Antibody Recognition of an Excisionase-Family DNA-Binding Domain

A small helical protein gives an antibody few deep pockets, so a binder must work with a shallow, mixed surface. Here the target is a DNA binding domain-containing protein of the excisionase family from Pseudomonas abietaniphila, and the sequence shown may be only one domain of it. Nonpolar side chains such as Leu12, Ala20, Ile21, Val50, Leu53 and Ile57 lie close to the acids Asp16, Asp54 and Glu63, and a loop around Gly22 offers mainly backbone. The chemical problem is to cover the greasy patches while satisfying the polar groups beside them.

Target sequence: MSQPQPVTPLALGIDDAATAIGVARSALYAIVARGEIESFKLGKRRLILVKNLDAYINRVAKEGAR

The binder is an antibody Fv. The prefixes H: and L: mark its heavy and light chains, each numbered sequentially; residues without a prefix belong to the target.

Starting design: VH: QVQLQESGPGLVKPSETLSLTCTVSGGSISSSRVSWGWIRQPPGKGLEWIGSIVPSAYAIYNPSLKSRVTISVDTSKNQFSLKMNSMTAADTAVYYCARQVGVYDDDDDDSSQQRFDYWGQGTLVTVSS VL: QSALTQPPSVSGAPGQRVAISCTGSSAKIGAGDPVHWYQQLPRTAPKLLIYGNNKRPSGVPDRFSGSQSGTSASLVITGLQPEDEADYFCQSYVFRPILNVFGTGTKVTVL

Folding the sequences together gives this model.
């Protein structure tokens, strides 16, 4: 039985996503509430798919670069 | 006290991949509201942020370097790592790992105070034939 | 994209006051992005000196102070001492794009 290998996560919890993009947790909830990042629930946890977070970061980068 | 220490080869040949590891001691890499960053400084020059990673293994990169950089984390070893492909002489620099803090919770202020409060001593990486 | 601009060097005699400016593009510092400052003594790693424009971490002497006004931030050293001879960098976090931006650096020379 091999040890688990490091893998890129498919989804992040709200706290890790907020930390990663450098915003307050309340600011990320506002971004999600405006529909700028799609989220979903798994049980009681709210998660963001990595692909949706990546897409948001790319949009924000394009807006900053013009 | 949290301490960070870089390790890895000091000499890399052009076109090869740099691989560095940062070992965190005196604290947990899985601390909440913390991310872990790599910053470099060419000799006699300024500082350039490479990227940062959260404990769940999501990384954010400097757009100028993103195409050739991977940052990873191994929470069981209390370590995070940098790989940078296609090294050239322009990549010769001191490489630092650092702890990134400053995420607010329940604040009225939307601005981030992201900053680097603990740094490793740095490791010089020379890219030479 | 753009680095924060600092003067390349400043100098002062022991006991004097020096000030280091940190200026972003017209919108960044003035848009409420806090500025942090690092001291880098010769051949050492940077050390966080000031954060959130004006806050000192434990152990940083009160002769170091920071402020922000308009599109500029400032680090002030009063009572300049020989051990203050170092490079000083400002840094801010920007959101569009997501980037940690460092200043160009200022060498402080004690005469």
């Amino acid at each position: 039985m091999s040890q688990p290998q490091p893998v890129t996560p498919l989804a992040l919890g709200i706290d890790d996503a907020a930390t990663a993009i450098g915003v307050a947790r309340s600011a990320l909830y506002a971004i999600v509430a405006r529909g700028e990042i799609e989220s979903f629930k798994l049980g009681k946890r709210r998660l963001i798919l990595v692909k949706n977070l990546d897409a948001y970061i790319n949009r924000v980068a394009k807006e900053g670069a013009r | 006290q949290v301490q960070l220490q870089e390790s890895g080869p000091g000499l890399v040949k052009p076109s090869e991949t740099l691989s560095l590891t940062c070992t965190v001691s005196g604290g947990s890499i899985s601390s909440s509201r913390v991310s872990w960053g790599w910053i470099r400084q060419p000799p006699g020059k300024g500082l350039e942020w490479i990227g940062s990673i959260v404990p769940s293994a999501y990384a954010i990169y400097n757009p100028s370097l993103k195409s050739r950089v991977t940052i990873s984390v191994d929470t069981s070893k209390n370590q995070f790592s940098l790989k940078m492909n296609s090294m050239t002489a322009a990549d010769t620099a001191v490489y630092y790992c650092a702890r990134q803090v400053g995420v607010y919770d329940d604040d009225d202020d939307d601005s981030s105070q992201q900053r680097f409060d603990y740094w490793g001593q740095g490791t010089l990486v020379t890219v030479s034939s | 994209q753009s680095a924060l601009t600092q003067p390349p060097s400043v100098s002062g005699a022991p006991g004097q006051r020096v000030a280091i400016s940190c200026t972003g593009s017209s919108a960044k510092i003035g848009a409420g992005d806090p500025v942090h400052w690092y001291q880098q003594l010769p051949r050492t790693a940077p050390k966080l000196l000031i954060y959130g424009n004006n806050k000192r971490p434990s152990g940083v002497p009160d002769r170091f102070s920071g402020s922000q006004s308009g599109t500029s931030a400032s680090l002030v050293i009063t009572g300049l001492q020989p051990e203050d001879e170092a490079d000083y960098f400002c840094q801010s976090y920007v959101f569009r794009p997501i980037l940690n931006v460092f200043g160009t650096g200022t060498k402080v020379t004690v005469l």

Every structure and every effect on binding described here is computed, not measured. In the starting model, the second heavy-chain loop (CDR-H2) lies on the target's helices, the third (CDR-H3) reaches the Gly22 loop, and the third light-chain loop (CDR-L3) covers Ile21, Val23 and the last helix. Each mutant below is built on the best design so far.

1. The first mutant combines H:Ser56Tyr and H:Ala57Leu, neighbors in CDR-H2. Computed binding goes down sharply, and the starting design stays the best so far. Before the change, H:Ser56 hydrogen-bonds to Asp16 and H:Ala57 only grazes Val7 and Pro9. The mutant's placement is too uncertain to read new contacts. Two larger side chains may simply crowd this edge, though the pair cannot be separated here.

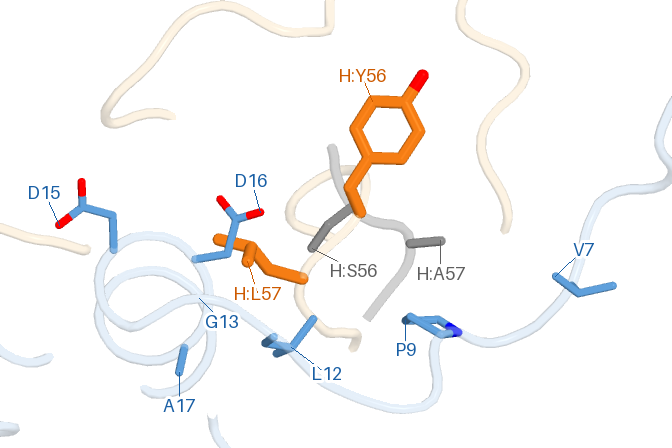
H:Ser56Tyr and H:Ala57Leu laid onto the earlier pose, with old side chains in gray, new ones in orange and target residues Val7, Pro9, Leu12, Gly13, Asp15, Asp16 and Ala17 in blue. Each close-up shows one of several predicted models, with close polar atoms joined by dashes; the description keeps to bonds found in a majority of the models.

2. The next mutant carries H:Ser35Lys, in CDR-H1. It ranks far worse in the computed comparison and is set aside. H:Ser35 makes only slight contact with Thr19, so little is lost by removing it. No reliable pose shows where the lysine goes, and the contacts do not explain so large a fall.

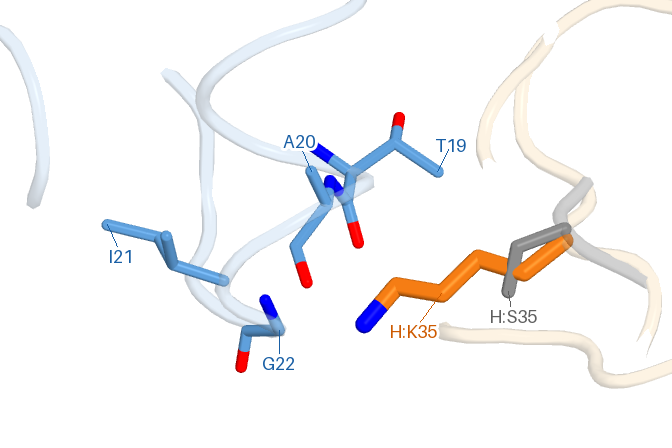
H:Ser35Lys laid onto the earlier pose, with target residues Thr19, Ala20, Ile21 and Gly22.

3. Three mutations come together: H:Pro55Asp in CDR-H2, and H:Asp110Leu and H:Ser112Phe in CDR-H3. Predicted affinity falls, and the best design so far is unchanged. Of the three original residues, H:Ser112 has the clearest role, a hydrogen bond to the backbone of Gly22; H:Pro55 brushes Asp16 and H:Asp110 has no steady contact. Phenylalanine cannot make that side-chain hydrogen bond, which may contribute, but the model leaves the new contacts unresolved and the three effects entangled.

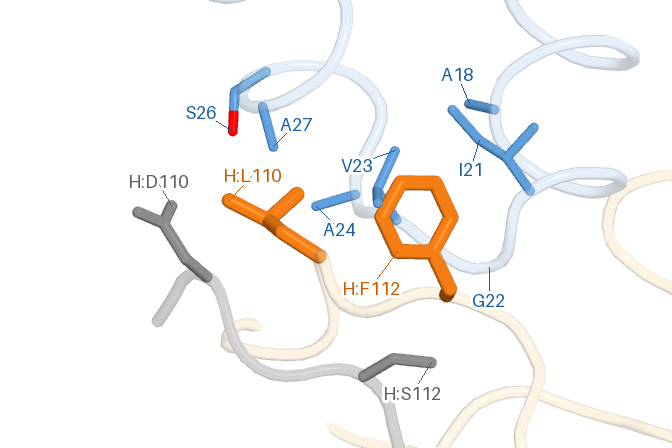
H:Asp110Leu and H:Ser112Phe laid onto the earlier pose, with target residues Ala18, Ile21, Gly22, Val23, Ala24, Ser26 and Ala27.

4. H:Ala57Val is tested alone. The mutation is predicted to be strongly harmful, and the starting design remains the reference. Alanine here has only light contact with Val7 and Pro9, and the valine version cannot be placed with confidence. Since valine is only modestly larger, the likely problem is bulk at this position.

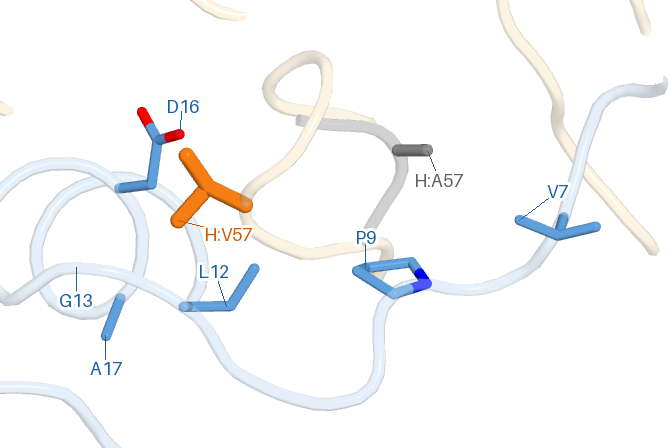
H:Ala57Val laid onto the earlier pose, with target residues Val7, Pro9, Leu12, Gly13, Asp16 and Ala17.

5. The same position now receives H:Ala57Gly. Computed binding goes up, and this mutant becomes the best design so far. Glycine keeps only a faint touch on Pro9. Elsewhere L:Phe95 gains packing on Ile21, while H:Val103 loses its packing on Thr19. The improvement probably reflects the smaller size of glycine, which lets the loop settle differently, rather than any contact of its own.

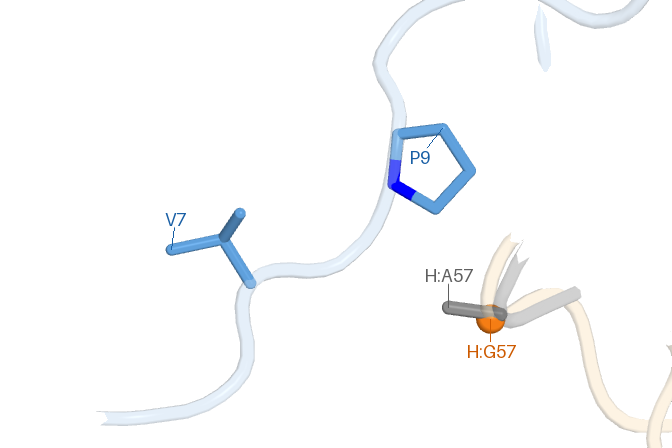
H:Ala57Gly, with target residues Val7 and Pro9.

6. This mutant joins H:Ser56Ile with L:Lys28Trp in CDR-L1 and L:Phe95Ser in CDR-L3. It ranks far worse, so the glycine design is kept. In that design H:Ser56 lightly touches Pro9, Leu12 and Asp16, L:Lys28 hydrogen-bonds to the backbone of Gly64, and L:Phe95 packs against Ile21, Val23, Tyr56 and Val60. Serine is too small and polar to replace the phenylalanine's nonpolar cover, a plausible part of the loss, but no mutation is isolated and the new pose is unclear.

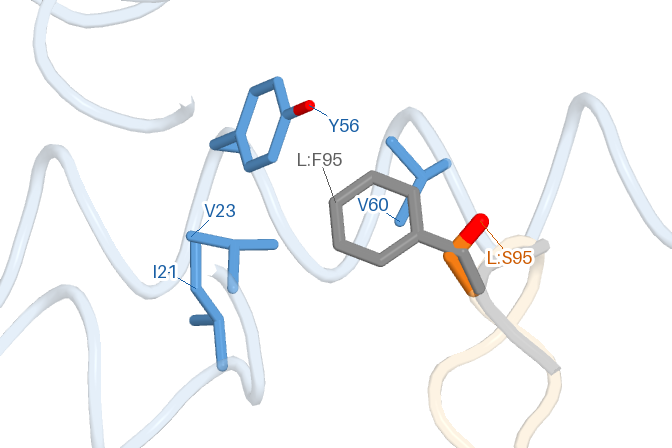
L:Phe95Ser laid onto the earlier pose, with target residues Ile21, Val23, Tyr56 and Val60.

7. H:Tyr58Met and L:Ile98Met are made together. Predicted affinity falls steeply, and the best design so far stands. H:Tyr58 is a central CDR-H2 residue: it packs on Leu12, Ala20, Val50, Leu53, Asp54 and Ile57 and hydrogen-bonds to Asp54. L:Ile98 packs on Ile21 and Ile57. Methionine is nonpolar but lacks tyrosine's ring and hydroxyl, which may matter here; with both positions changed and no dependable pose, the blame cannot be divided.

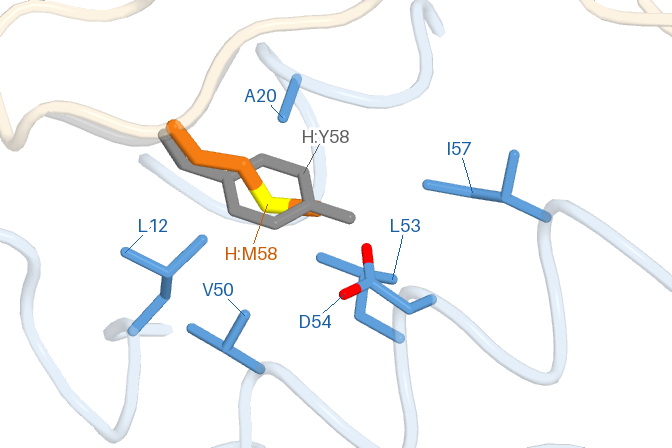
H:Tyr58Met, with target residues Leu12, Ala20, Val50, Leu53, Asp54 and Ile57.

8. H:Ser56Met is tried by itself. The mutation is predicted to be harmless: the mutant ranks about level, and the glycine design is retained. Where serine lightly touches Pro9, Leu12 and Asp16, methionine packs on all three. The added nonpolar contact seems to bring no net gain, and the contacts do not show what offsets it.

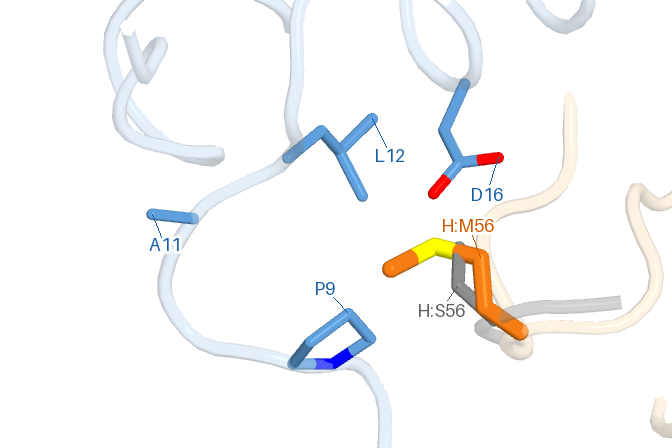
H:Ser56Met, with target residues Pro9, Ala11, Leu12 and Asp16.

9. Three heavy-chain mutations arrive together: H:Tyr58Ile, H:Asp107Ile and H:Ser112Gly. Computed binding goes down heavily, and nothing is carried forward. H:Tyr58 again has the most to lose, with its broad packing and its hydrogen bond to Asp54, whereas H:Asp107 only skims Ala24 and H:Ser112 only skims Gly22. Isoleucine has no polar group to replace the tyrosine's hydrogen bond. That is a likely contributor, not a proven one, because the three changes are pooled and the pose is unreliable.

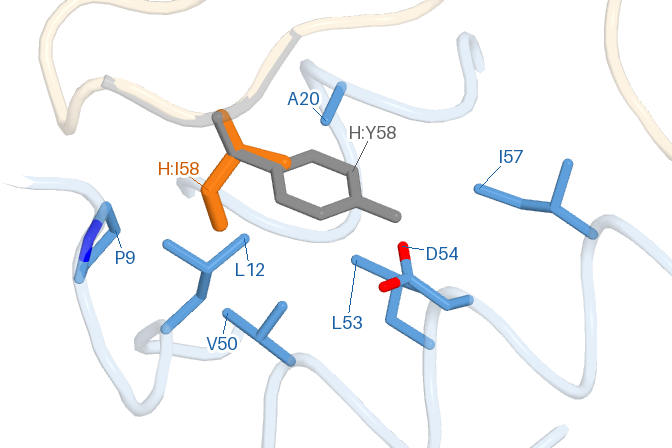
H:Tyr58Ile laid onto the earlier pose, with target residues Pro9, Leu12, Ala20, Val50, Leu53, Asp54 and Ile57.

10. L:Tyr93Leu is a single change in CDR-L3. It is predicted to be very harmful, and the best design so far stays in place. L:Tyr93 packs on Ile21 and Gly22 and hydrogen-bonds to the backbone of Ile21. Leucine can offer nonpolar contact but no side-chain hydrogen bond, which probably accounts for some of the loss, although the model does not settle on a new arrangement.

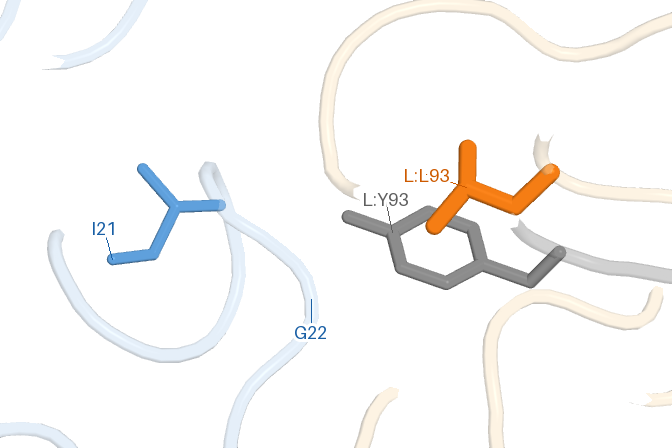
L:Tyr93Leu, with target residues Ile21 and Gly22.

11. H:Ser35Lys returns, now paired with H:Ser56Met. This mutant ranks better and becomes the best design so far. H:Lys35 packs on Thr19 and Ala20 and hydrogen-bonds to the backbone of Ala20; H:Met56 packs on Pro9, Leu12 and Asp16; and H:Lys66 gains a hydrogen bond to Asn58. Because methionine alone ranks level, the gain seems to need the lysine. Yet lysine alone fares badly in the starting design, which has alanine at position 57, so its value appears to depend on its surroundings.

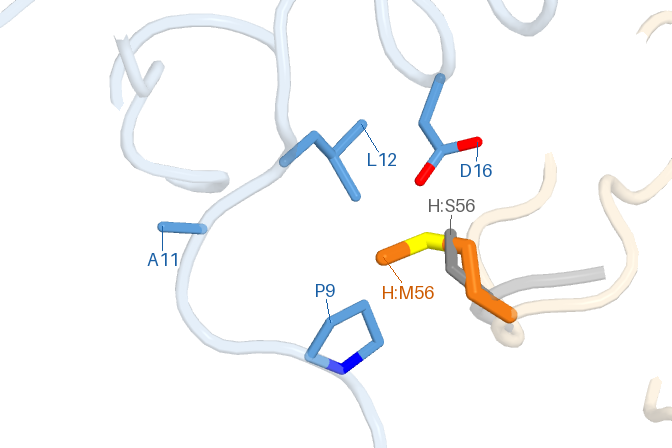
H:Ser56Met, with target residues Pro9, Ala11, Leu12 and Asp16.

12. H:Lys35Gln swaps the new lysine for an uncharged side chain. Predicted affinity falls, and the lysine is kept. Glutamine still packs on Thr19 and Ala20, but its hydrogen bond moves to the backbone of Thr19. H:Lys66 loses its bond to Asn58, while L:Lys28 gains packing on Gly64 and a hydrogen bond to the backbone of Arg66. Glutamine is shorter and uncharged, so it may be a poorer fit, but the mixed contacts do not settle the matter.

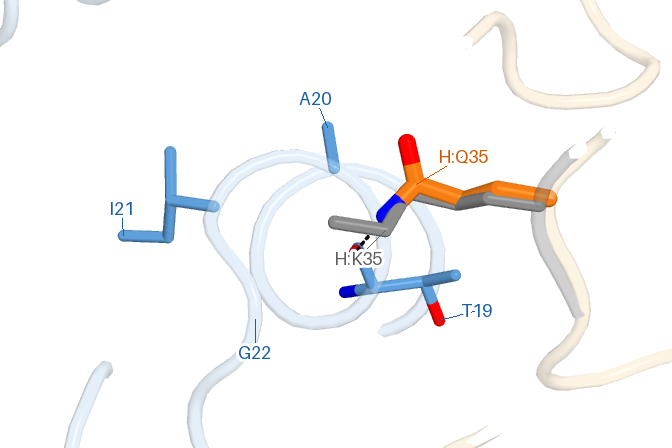
H:Lys35Gln, with target residues Thr19, Ala20, Ile21 and Gly22.

13. H:Met56Trp places a large aromatic side chain in CDR-H2. The mutant ranks worse, leaving the best design so far as it was. Tryptophan packs on Pro9, Asp16 and Thr19 but gives up methionine's contact with Leu12. Nearby, H:Tyr58 also loses Leu12 and H:Ile60 loses Ala20. The extra bulk probably disturbs neighbors that were already well used.

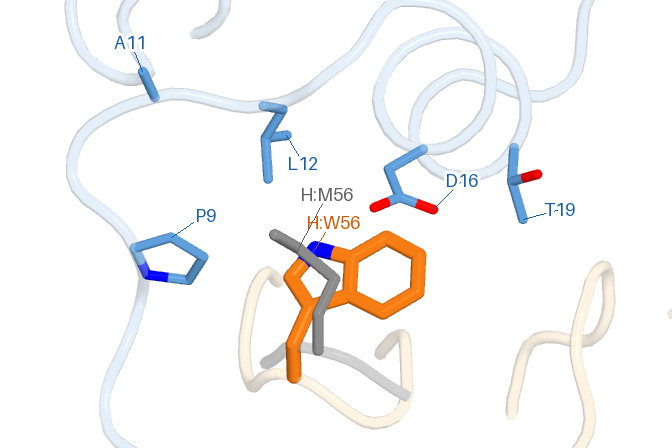
H:Met56Trp, with target residues Pro9, Ala11, Leu12, Asp16 and Thr19.

14. The mutations are H:Val54Pro and H:Ile60Pro in CDR-H2, with H:Tyr104Trp in CDR-H3. Together they are predicted to be severely harmful, and none is adopted. H:Val54 packs on Thr19 and Ala20, H:Ile60 on Ala20, Ile21 and Ile57, and H:Tyr104 on Ala24. Proline is rigid, so two of them may prevent the loop from keeping its shape; the separate effects remain unknown, as do the new contacts.

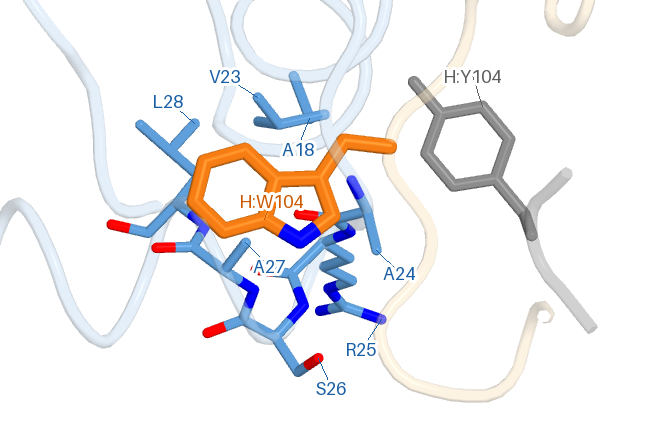
H:Tyr104Trp laid onto the earlier pose, with target residues Ala18, Val23, Ala24, Arg25, Ser26, Ala27 and Leu28.

15. H:Tyr58Arg changes the central tyrosine alone. Computed binding goes down by a large margin, and the tyrosine stays. The original packs across Leu12, Ala20, Val50, Leu53, Asp54 and Ile57 and hydrogen-bonds to Asp54. Arginine could in principle attract that acid, but it has no aromatic ring and brings a charge into mostly nonpolar surroundings, a likely reason for the loss. Its actual contacts cannot be read with confidence.

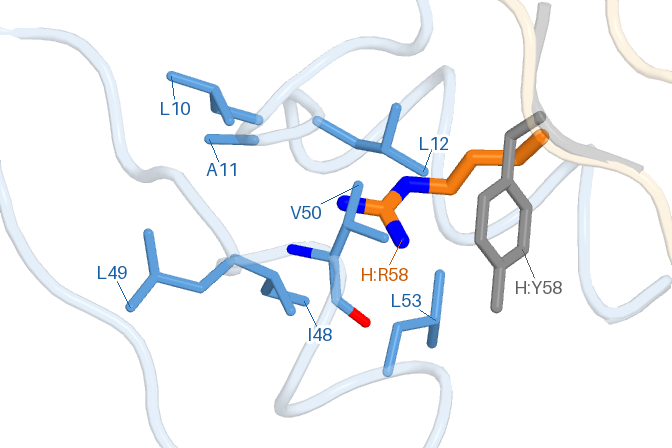
H:Tyr58Arg laid onto the earlier pose, with target residues Leu10, Ala11, Leu12, Ile48, Leu49, Val50 and Leu53.

16. H:Val54Ile is combined with H:Asp109Ser and H:Ser111Tyr in CDR-H3. Predicted affinity rises, and the mutant becomes the best design so far. H:Ile54 keeps Thr19 and Ala20 and adds packing on Leu12 and Asp16, as suits a slightly larger nonpolar side chain. H:Ser109 lightly touches Ala24 and Ser26, whereas H:Tyr111 has no steady contact. L:Tyr93 gains packing on Ile21, while H:Met56 loses Pro9 and Leu12. The isoleucine offers the clearest new contacts, but the gain belongs to the set.

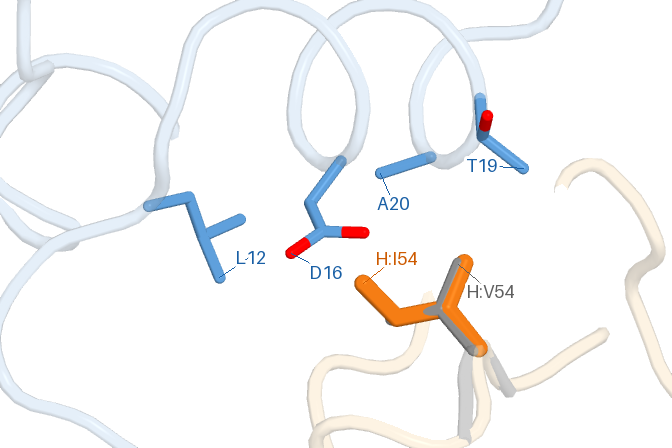
H:Val54Ile, with target residues Leu12, Asp16, Thr19 and Ala20.

17. H:Ser112Asp and L:Ile98Ser alter both chains. The mutant ranks far worse, and the best design so far is untouched. H:Ser112 hydrogen-bonds to the backbone of Gly22, and L:Ile98 packs on Ile21, Ile57 and Val60. Replacing isoleucine with small, polar serine probably weakens that nonpolar contact, while aspartate adds a negative charge; how much each costs is unknown, and the pose is not trustworthy.

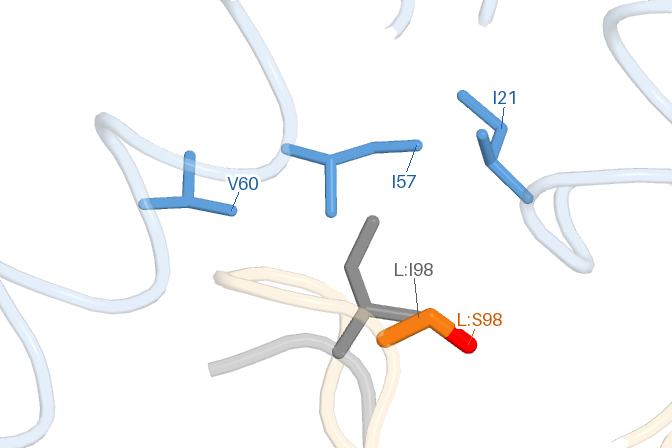
L:Ile98Ser laid onto the earlier pose, with target residues Ile21, Ile57 and Val60.

18. H:Asp110Leu and H:Ser112Gly are both in CDR-H3. As a pair they are predicted to be harmless, with computed binding essentially unchanged, and they are not carried forward. H:Leu110 forms a backbone-to-backbone hydrogen bond with Ala24 and packs on Ala27, and H:Tyr111 gains packing on Val23. In exchange, H:Gly112 has no side chain to keep the hydrogen bond to Gly22 and barely meets that residue. The gains and the loss may roughly cancel.

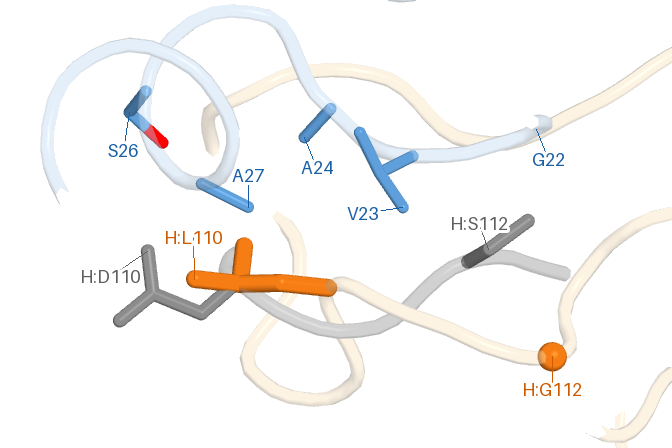
H:Asp110Leu and H:Ser112Gly, with target residues Gly22, Val23, Ala24, Ser26 and Ala27.

The overall best is mutant 16, which carries H:Ser35Lys, H:Val54Ile, H:Ser56Met, H:Ala57Gly, H:Asp109Ser and H:Ser111Tyr. It ranks far better than the starting design, and its predicted interface is moderately confident.

Final design: VH: QVQLQESGPGLVKPSETLSLTCTVSGGSISSSRVKWGWIRQPPGKGLEWIGSIIPMGYAIYNPSLKSRVTISVDTSKNQFSLKMNSMTAADTAVYYCARQVGVYDDDDSDYSQQRFDYWGQGTLVTVSS VL: QSALTQPPSVSGAPGQRVAISCTGSSAKIGAGDPVHWYQQLPRTAPKLLIYGNNKRPSGVPDRFSGSQSGTSASLVITGLQPEDEADYFCQSYVFRPILNVFGTGTKVTVL

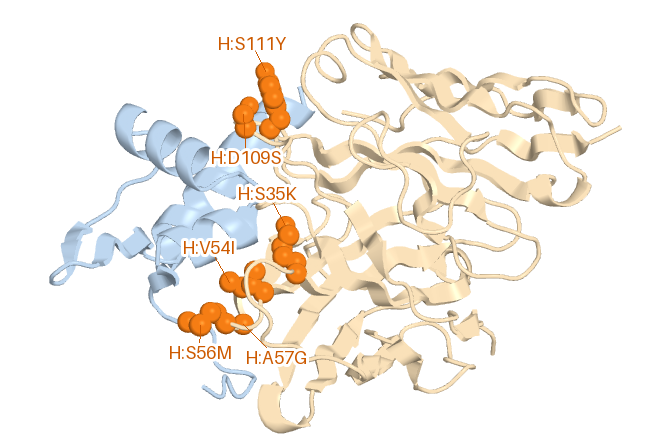
The whole final complex, with the target in pale blue, the binder in pale orange and the side chains that differ from the start as orange spheres.

What this target wants, as far as the predictions show, is a nonpolar surface with a few well-placed polar groups. At the center, they favor tyrosine at H:58, which covers Leu12, Val50, Leu53 and Ile57 while hydrogen-bonding to Asp54; arginine fails there alone, and methionine and isoleucine fail in combinations. Tyrosine at L:93 is similarly favored for its contact with Ile21 and its backbone hydrogen bond, which leucine cannot supply.

Around these, nonpolar side chains suit H:54, H:60, L:95 and L:98, though the evidence comes only from grouped mutations. At H:57 the predictions favor glycine and disfavor added bulk. At H:56 methionine is acceptable and tryptophan is too much. Lysine at H:35 is favored over glutamine in the improved design, but not in the starting one, so it should be judged together with its neighbors.

At H:112, serine offers a hydrogen bond to Gly22, yet glycine is tolerated alongside H:Asp110Leu, so that bond may be replaceable. L:Arg96, which forms a salt bridge with Glu63, and L:Pro97, which packs on Ala61, are never varied; keeping them is prudent rather than proven. The predictions advise against stripping the ring from H:58, crowding H:57, or placing small polar residues where L:95 and L:98 meet the nonpolar surface, with the last point still awaiting single-mutation tests.